# Reading a nanobody's interface with a KaiB domain

The binder covers a target surface where a strand runs beside a helix, bordered by loops. The target is a KaiB domain-containing protein from an Acidobacteriota bacterium, possibly just one domain of it. The binder is a nanobody, numbered sequentially rather than by an antibody scheme. Nothing here is measured: every structure and outcome is computed.

Target sequence: MLLRRILRLVHPRPAVGKTRIELVLYVSAASSHTATARRNCEALLARFDQRRVRFEVCDISRHPDRAESDGICFTPVLMKKRPLPRAYVIGDLSNTAALMDLLVSCGVDPLR

Starting binder: DVQLVESGGGLVNPGGSLRLSCAASGRTSSDDDYGWFRQAPGKEREFVVAISGGGLINDAVSLEGRFTISRDNAKNTVYLQINSLRPEDTAVYYCASSSDLGISRREDPNAYDYWGQGTLVTVSS

Computed backbone of the complex, before any changes:
Amino acid sequence: MLLRRILRLVHPRPAVGKTRIELVLYVSAASSHTATARRNCEALLARFDQRRVRFEVCDISRHPDRAESDGICFTPVLMKKRPLPRAYVIGDLSNTAALMDLLVSCGVDPLR
Amino acid sequence: DVQLVESGGGLVNPGGSLRLSCAASGRTSSDDDYGWFRQAPGKEREFVVAISGGGLINDAVSLEGRFTISRDNAKNTVYLQINSLRPEDTAVYYCASSSDLGISRREDPNAYDYWGQGTLVTVSS
Repeated sequence: MLLRRILRLVHPRPAVGKTRIELVLYVSAASSHTATARRNCEALLARFDQRRVRFEVCDISRHPDRAESDGICFTPVLMKKRPLPRAYVIGDLSNTAALMDLLVSCGVDPLR
Repeated sequence: DVQLVESGGGLVNPGGSLRLSCAASGRTSSDDDYGWFRQAPGKEREFVVAISGGGLINDAVSLEGRFTISRDNAKNTVYLQINSLRPEDTAVYYCASSSDLGISRREDPNAYDYWGQGTLVTVSS
């Protein structure tokens, strides 16, 4: 208890925290679209303040339990799990409009 | 003014699939947001799924991904694909539209300006 208090005081946190958004890119190892979706997603995210974003890639062929629990019926899909409400974009993200809308609506600022 | 006409409802067996259509006409834009809602007898209208002009989708997590929205801007039509139908999916399904809703407002039925008349889906047994 006391050590956790001290560690929090030493490690800087934003005084007024904006909620970090949680993004998961669900892919299938068998899909030819996986590399395109990953590349497009990472390229767009690199243009934004990534301290506000927690991003992971989930291969549903390796993690079918996560696909089931998250209701994943198609890949590739990029899902914002947090903050609620959840939202997602289907496809390889070659059209960036939906991901841009998502980041901006969550207050994630673009880099200069 | 926008007019929305749903179609494709009917009687289906449990475990089946159904595709609903929402034809939009009037002063429509490819940037409009569309939502699907449903209302079972004696219940409040419930959010199902929505799509923005850019293709961002919100869905009700409780529906377990069984409901998929898509849009065809060339036909001014929005679709609802319903899979693995259950008796509790029996309801009147409504299409709604509005311009430029934020992500959190797409789930709010009060945020939508235009509504269709609804189409009845009945899951038997």

Each variant is built on and compared with the current lead, initially the starting binder. Substitutions always belong to the binder.

## The CDR3 edge

In CDR3, R106 has no lasting target contact and E107 rests on target P85. Does R106Y/E107P affect how the binder binds?

Prediction: It seems to; binding weakens greatly, and the pair is dropped. No reliable bound arrangement emerges. Proline may restrict the loop's backbone, but either substitution could be responsible.

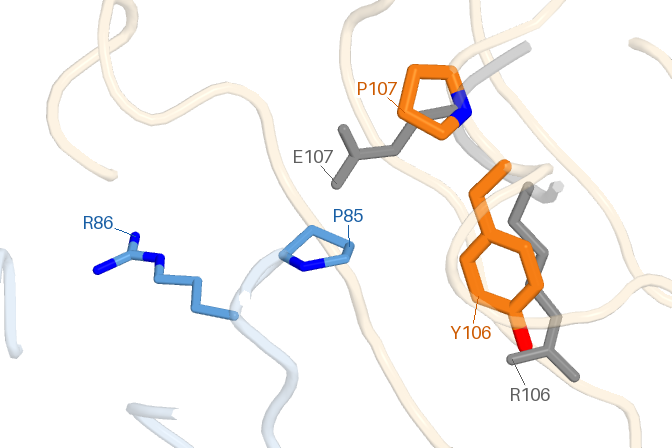
R106Y/E107P is shown near target P85 and R86, with old side chains gray, new ones orange and target residues blue. Dashes in these pictures mark polar contacts in a single prediction; the text counts only contacts that most of the models share.

## CDR2 along the strand and helix

Binder L56 nestles against target A87 and Y88 on the strand and A98 and L102 on the helix. Would L56G outcompete the current lead?

Prediction: No, plausibly it would lose by a wide margin. Its placement on the target is uncertain. Glycine probably leaves this largely hydrophobic hollow unfilled.

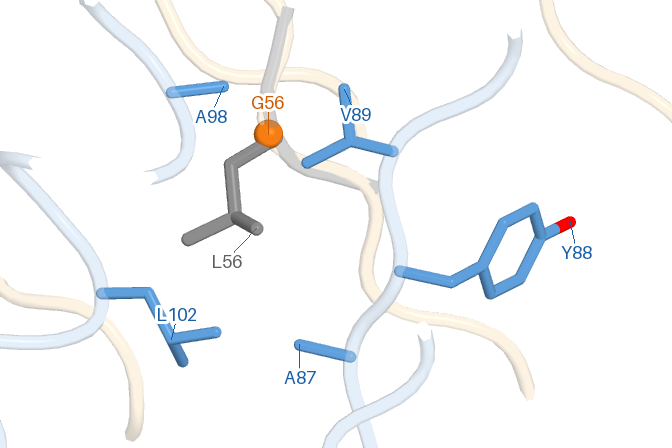
L56G is overlaid on the current lead's pose near target A87, Y88, A98 and L102.

Next door, binder G55 grazes target Y88, V89 and A98. Would G55A raise or lower binding?

Prediction: Lower it, most likely, and sharply. The model settles on no dependable complex. Even a methyl group may crowd this spot, or the turn may need backbone angles that suit glycine.

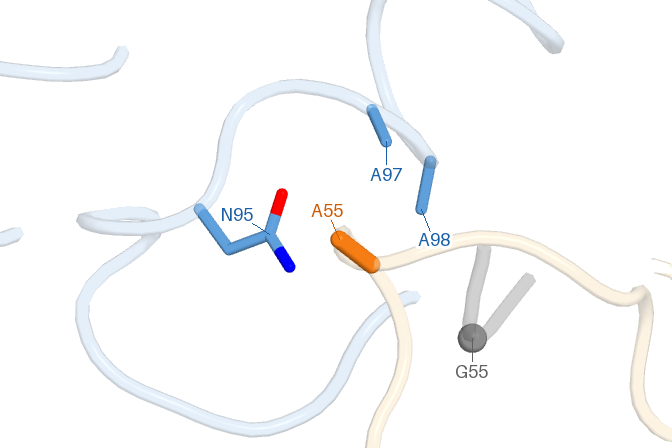
G55A is overlaid on the current lead's pose near target N95, A97 and A98.

Binder S52 brushes target D101, while G54 skims A97 and A98 on the same helix. Could S52V/G54E cost the binder some grip?

Prediction: Yes, the modelled grip loosens considerably, and the binding position becomes unclear. Valine cannot hydrogen-bond to D101 through its side chain, and glutamate brings a like charge nearby. Either could contribute.

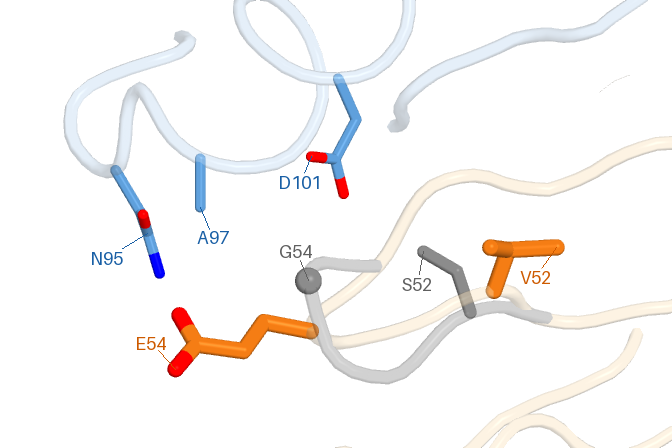
S52V/G54E is overlaid on the current lead's pose near target N95, A97 and D101.

Binder G54 lies lightly against target A97 and A98. Further along CDR2, D59 forms a salt bridge with target R86 and leans on Y88. How does G54Y/D59F affect the bound state?

Prediction: It is strongly destabilised, with no trustworthy geometry. Phenylalanine cannot keep the salt bridge and tyrosine may crowd the helix, though their effects cannot be separated.

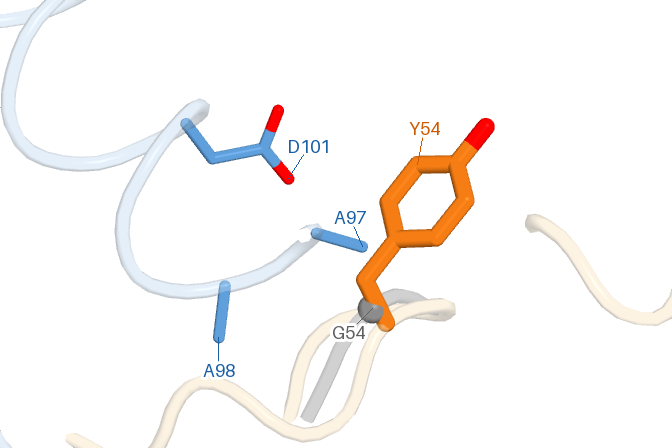
G54Y is overlaid on the current lead's pose near target A97, A98 and D101.

Binder I57 makes a backbone-to-backbone hydrogen bond with target Y88 and packs against Y88 and I90. Does I57N improve or worsen binding?

Prediction: It worsens it markedly, leaving the docking unresolved. Asparagine could still offer the backbone bond, so the likely loss is isoleucine's hydrophobic packing and its preference for an extended backbone.

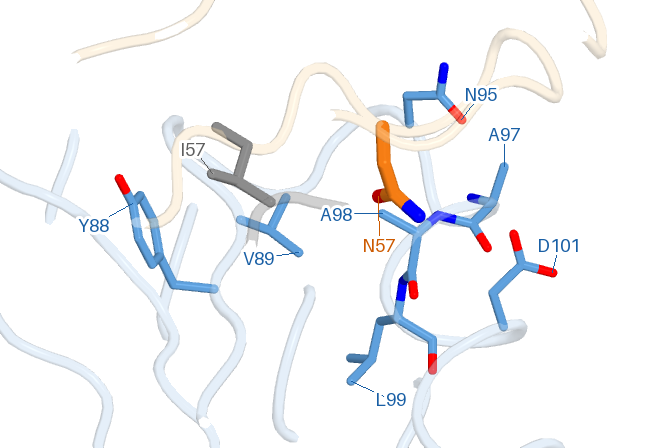
I57N is overlaid on the current lead's pose near target Y88, V89 and A98.

Binder D59 pairs with target R86 and touches Y88. Does D59T, on its own, affect binding?

Prediction: It seems to; binding becomes much weaker, and no convincing complex forms in the model. Threonine is similar in size but neutral, suggesting that the charge pairing matters.

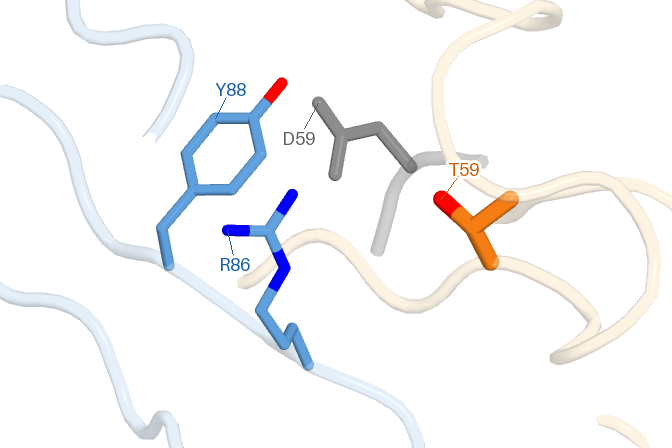
D59T is shown beside target R86 and Y88.

Binder I57 holds target Y88 and I90, with its backbone bonded to Y88, while S104 in CDR3 has no regular partner. Would I57P/S104R outcompete the current lead?

Prediction: No, plausibly it would fall far behind, with no secure placement. Proline lacks the backbone NH used in strand pairing, making it a reasonable suspect, although arginine's effect is not isolated.

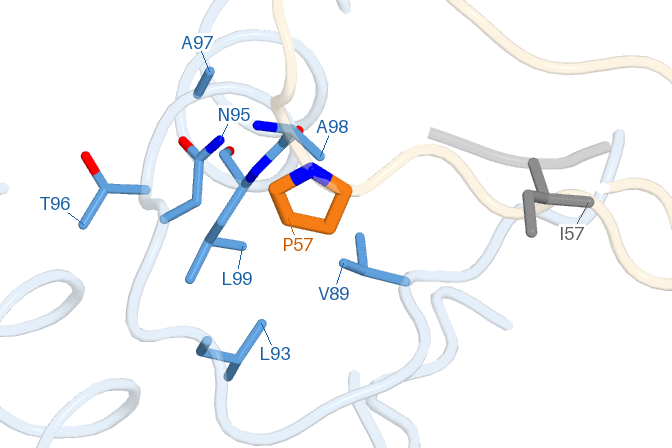
I57P is overlaid on the current lead's pose near target V89, N95 and A98.

Binder L56 sits among target A87, Y88, A98 and L102. Would L56K raise or lower binding?

Prediction: Lower it, most likely by a lot. The bound orientation is doubtful. Lysine has length, but burying its charge among these residues is probably costly. The starting binder remains the current lead.

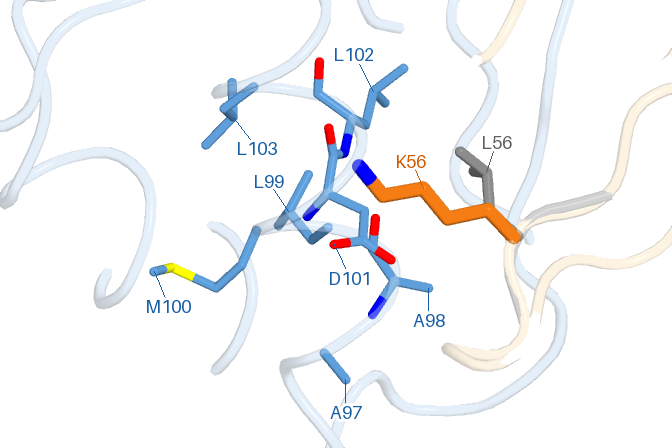
L56K is overlaid on the current lead's pose near target A98, D101 and L102.

## The loop at P85 and R86

Binder E107 lies against the ring of target P85. Could E107L cost the binder some grip?

Prediction: No, the modelled grip tightens, and this variant becomes the current lead. L107 keeps the P85 contact, and binder N58 gains a hydrogen bond to the backbone of target R86. A nonpolar side chain plausibly suits the proline ring better than a carboxylate does.

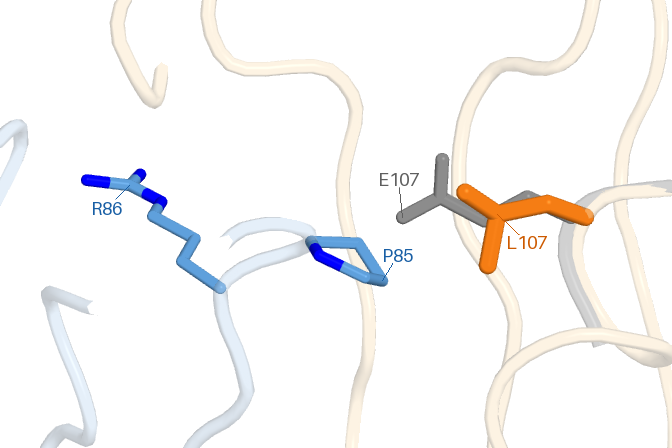
E107L is shown beside target P85 and R86.

Binder G55 just reaches target Y88, V89 and A98, and D59 bridges to R86 while touching Y88. How does G55S/D59W affect the bound state?

Prediction: It is severely destabilised, and the current lead stays. No credible arrangement is found. Both substitutions may hurt, since one adds a side chain where alanine already fares poorly and the other removes the salt bridge.

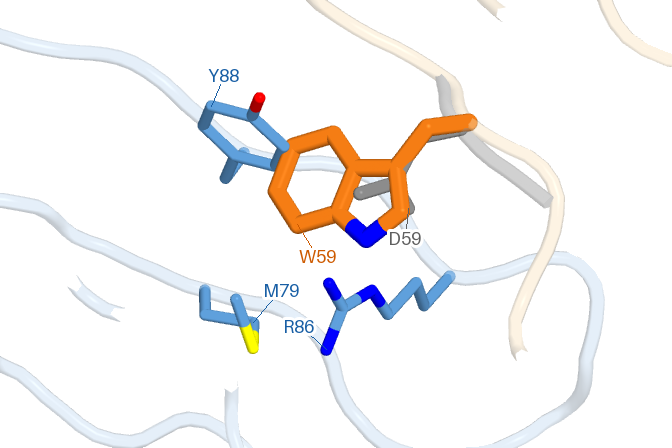
D59W is overlaid on the current lead's pose near target M79, R86 and Y88.

## The helix face

In the current lead, binder G54 makes only glancing contact with target A98. Does G54P improve or worsen binding?

Prediction: It improves it, and G54P joins E107L in the current lead. P54 packs against target A97 and A98. Its compact ring seems to suit the two alanines and may also stiffen the turn in a useful shape.

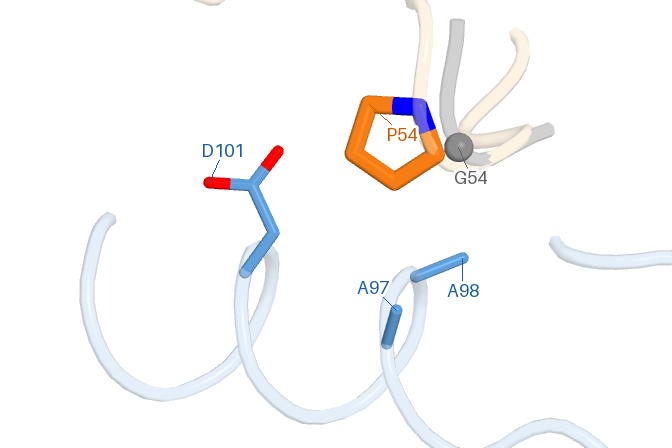
G54P is shown beside target A97, A98 and D101.

Binder L56 now contacts target A87, Y88 and L102, and L107 covers P85. Does L56I/L107S affect binding?

Prediction: It seems to; binding weakens substantially, and neither substitution is kept. I56 touches target A98, D101 and L102, leaving the strand, while S107 loses steady contact with P85. Altered branching and a smaller, polar side chain may each sacrifice useful packing.

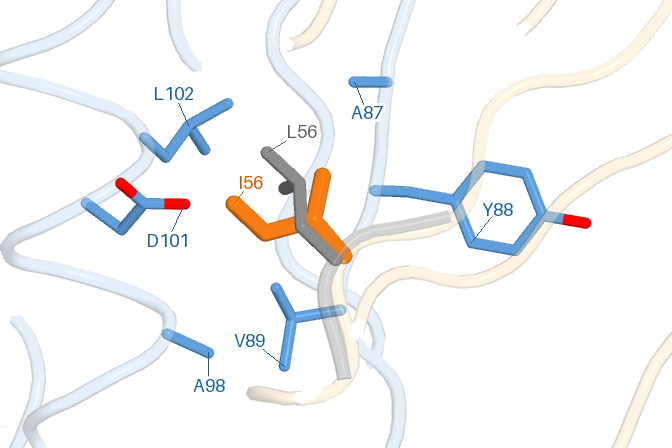
L56I is shown among target A87, Y88, A98, D101 and L102.

Binder S52 only brushes target D101, and S104 has no persistent contact. Would S52N/S104D outcompete the current lead?

Prediction: Yes, plausibly it would, and both substitutions are carried forward. N52 hydrogen-bonds to D101, while D104 lightly touches target P85. Asparagine's longer reach to the carboxylate is an appealing explanation, but neither substitution is tested alone.

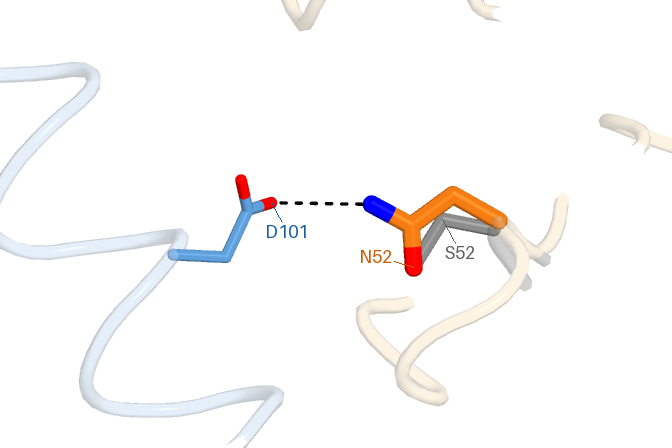
S52N is shown beside target D101.

Binder P54 rests on target A97 and A98, while I57 bonds to the Y88 backbone and packs against Y88 and I90. Would P54D/I57Y raise or lower binding?

Prediction: Lower it, most likely steeply, so the current lead stands. The complex cannot be placed with any assurance. Aspartate trades the ring for a charge near target D101, and tyrosine may be too bulky for the strand. Their shares are unknown.

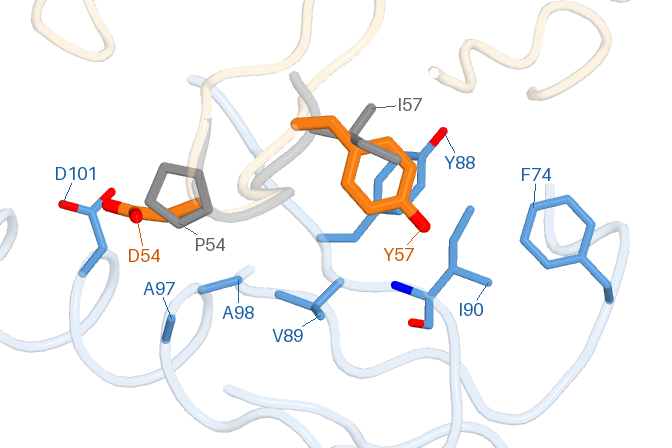
P54D/I57Y is overlaid on the current lead's pose near target Y88, I90, A97, A98 and D101.

## Where the loop meets the strand

Binder D59 still forms its salt bridge with target R86 and contacts Y88. Could D59E cost the binder some grip?

Prediction: Yes, the modelled grip loosens greatly, and aspartate is retained. E59 keeps the salt bridge, packs on R86 and bonds to its backbone, but the binder shifts. Binder L56 loses target A87 and gains D101, V61 moves from R86 to L84 and P85, and N58 loses its bond to R86. The extra methylene apparently preserves the charge pair at the expense of the surrounding fit.

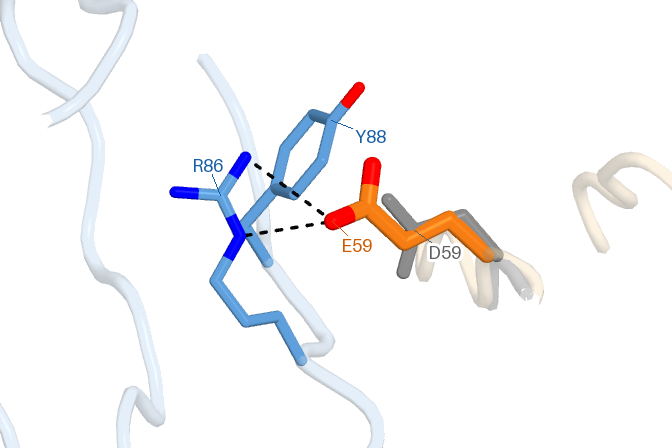
D59E is shown near target R86 and Y88, with the current lead overlaid on the variant's pose.

Binder Y34 in CDR1 has no sustained target contact, and I103 in CDR3 now only skims target K80, P85, A87 and L102. How does Y34F/I103M affect the bound state?

Prediction: It is stabilised, and both substitutions are kept. M103 packs against K80, P85 and A87, and binder P54 gains contact with target D101. Flexible methionine may settle where branched isoleucine cannot. F34 still makes no steady contact, though an indirect contribution is possible.

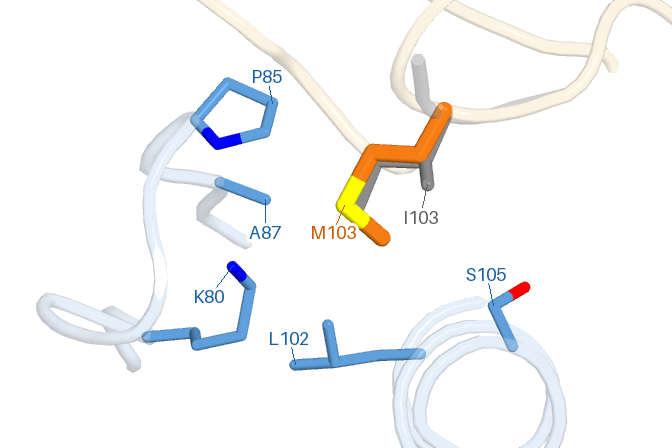
I103M is shown among target K80, P85, A87, L102 and S105.

## What this surface favors

The best design overall carries Y34F/S52N/G54P/I103M/S104D/E107L. It is predicted to bind far better than the starting binder, and its interface is modelled with confidence.

Final binder: DVQLVESGGGLVNPGGSLRLSCAASGRTSSDDDFGWFRQAPGKEREFVVAINGPGLINDAVSLEGRFTISRDNAKNTVYLQINSLRPEDTAVYYCASSSDLGMDRRLDPNAYDYWGQGTLVTVSS

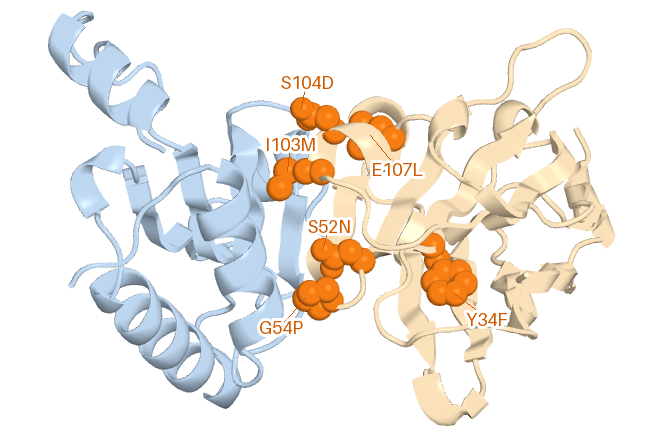
The final complex shows the target in pale blue and the binder in pale orange, with side chains that differ from the start as orange spheres.

The predictions favor keeping the CDR2 core: glycine at binder position 55, leucine at 56 against target A87 and L102, and isoleucine at 57 along Y88 and I90, with its backbone bond intact. Position 59 favors aspartate, whose charge and length both seem to suit target R86. Binder N58 and V61 also engage R86, and framework T68 touches F74, though none of these three is varied.

Around that core, the predictions favor compact proline at binder position 54 against the helix and nonpolar leucine at 107 on target P85. Asparagine at 52, bonding to D101, and methionine at 103, against K80, P85 and A87, also look suitable, with the caution that each arrives alongside another substitution.

They argue against adding a side chain at 55, emptying or charging 56, making 57 polar, and neutralising or lengthening 59. On paired evidence only, they also discourage acidic or bulky residues at 54, proline or tyrosine at 57, and proline or serine at 107.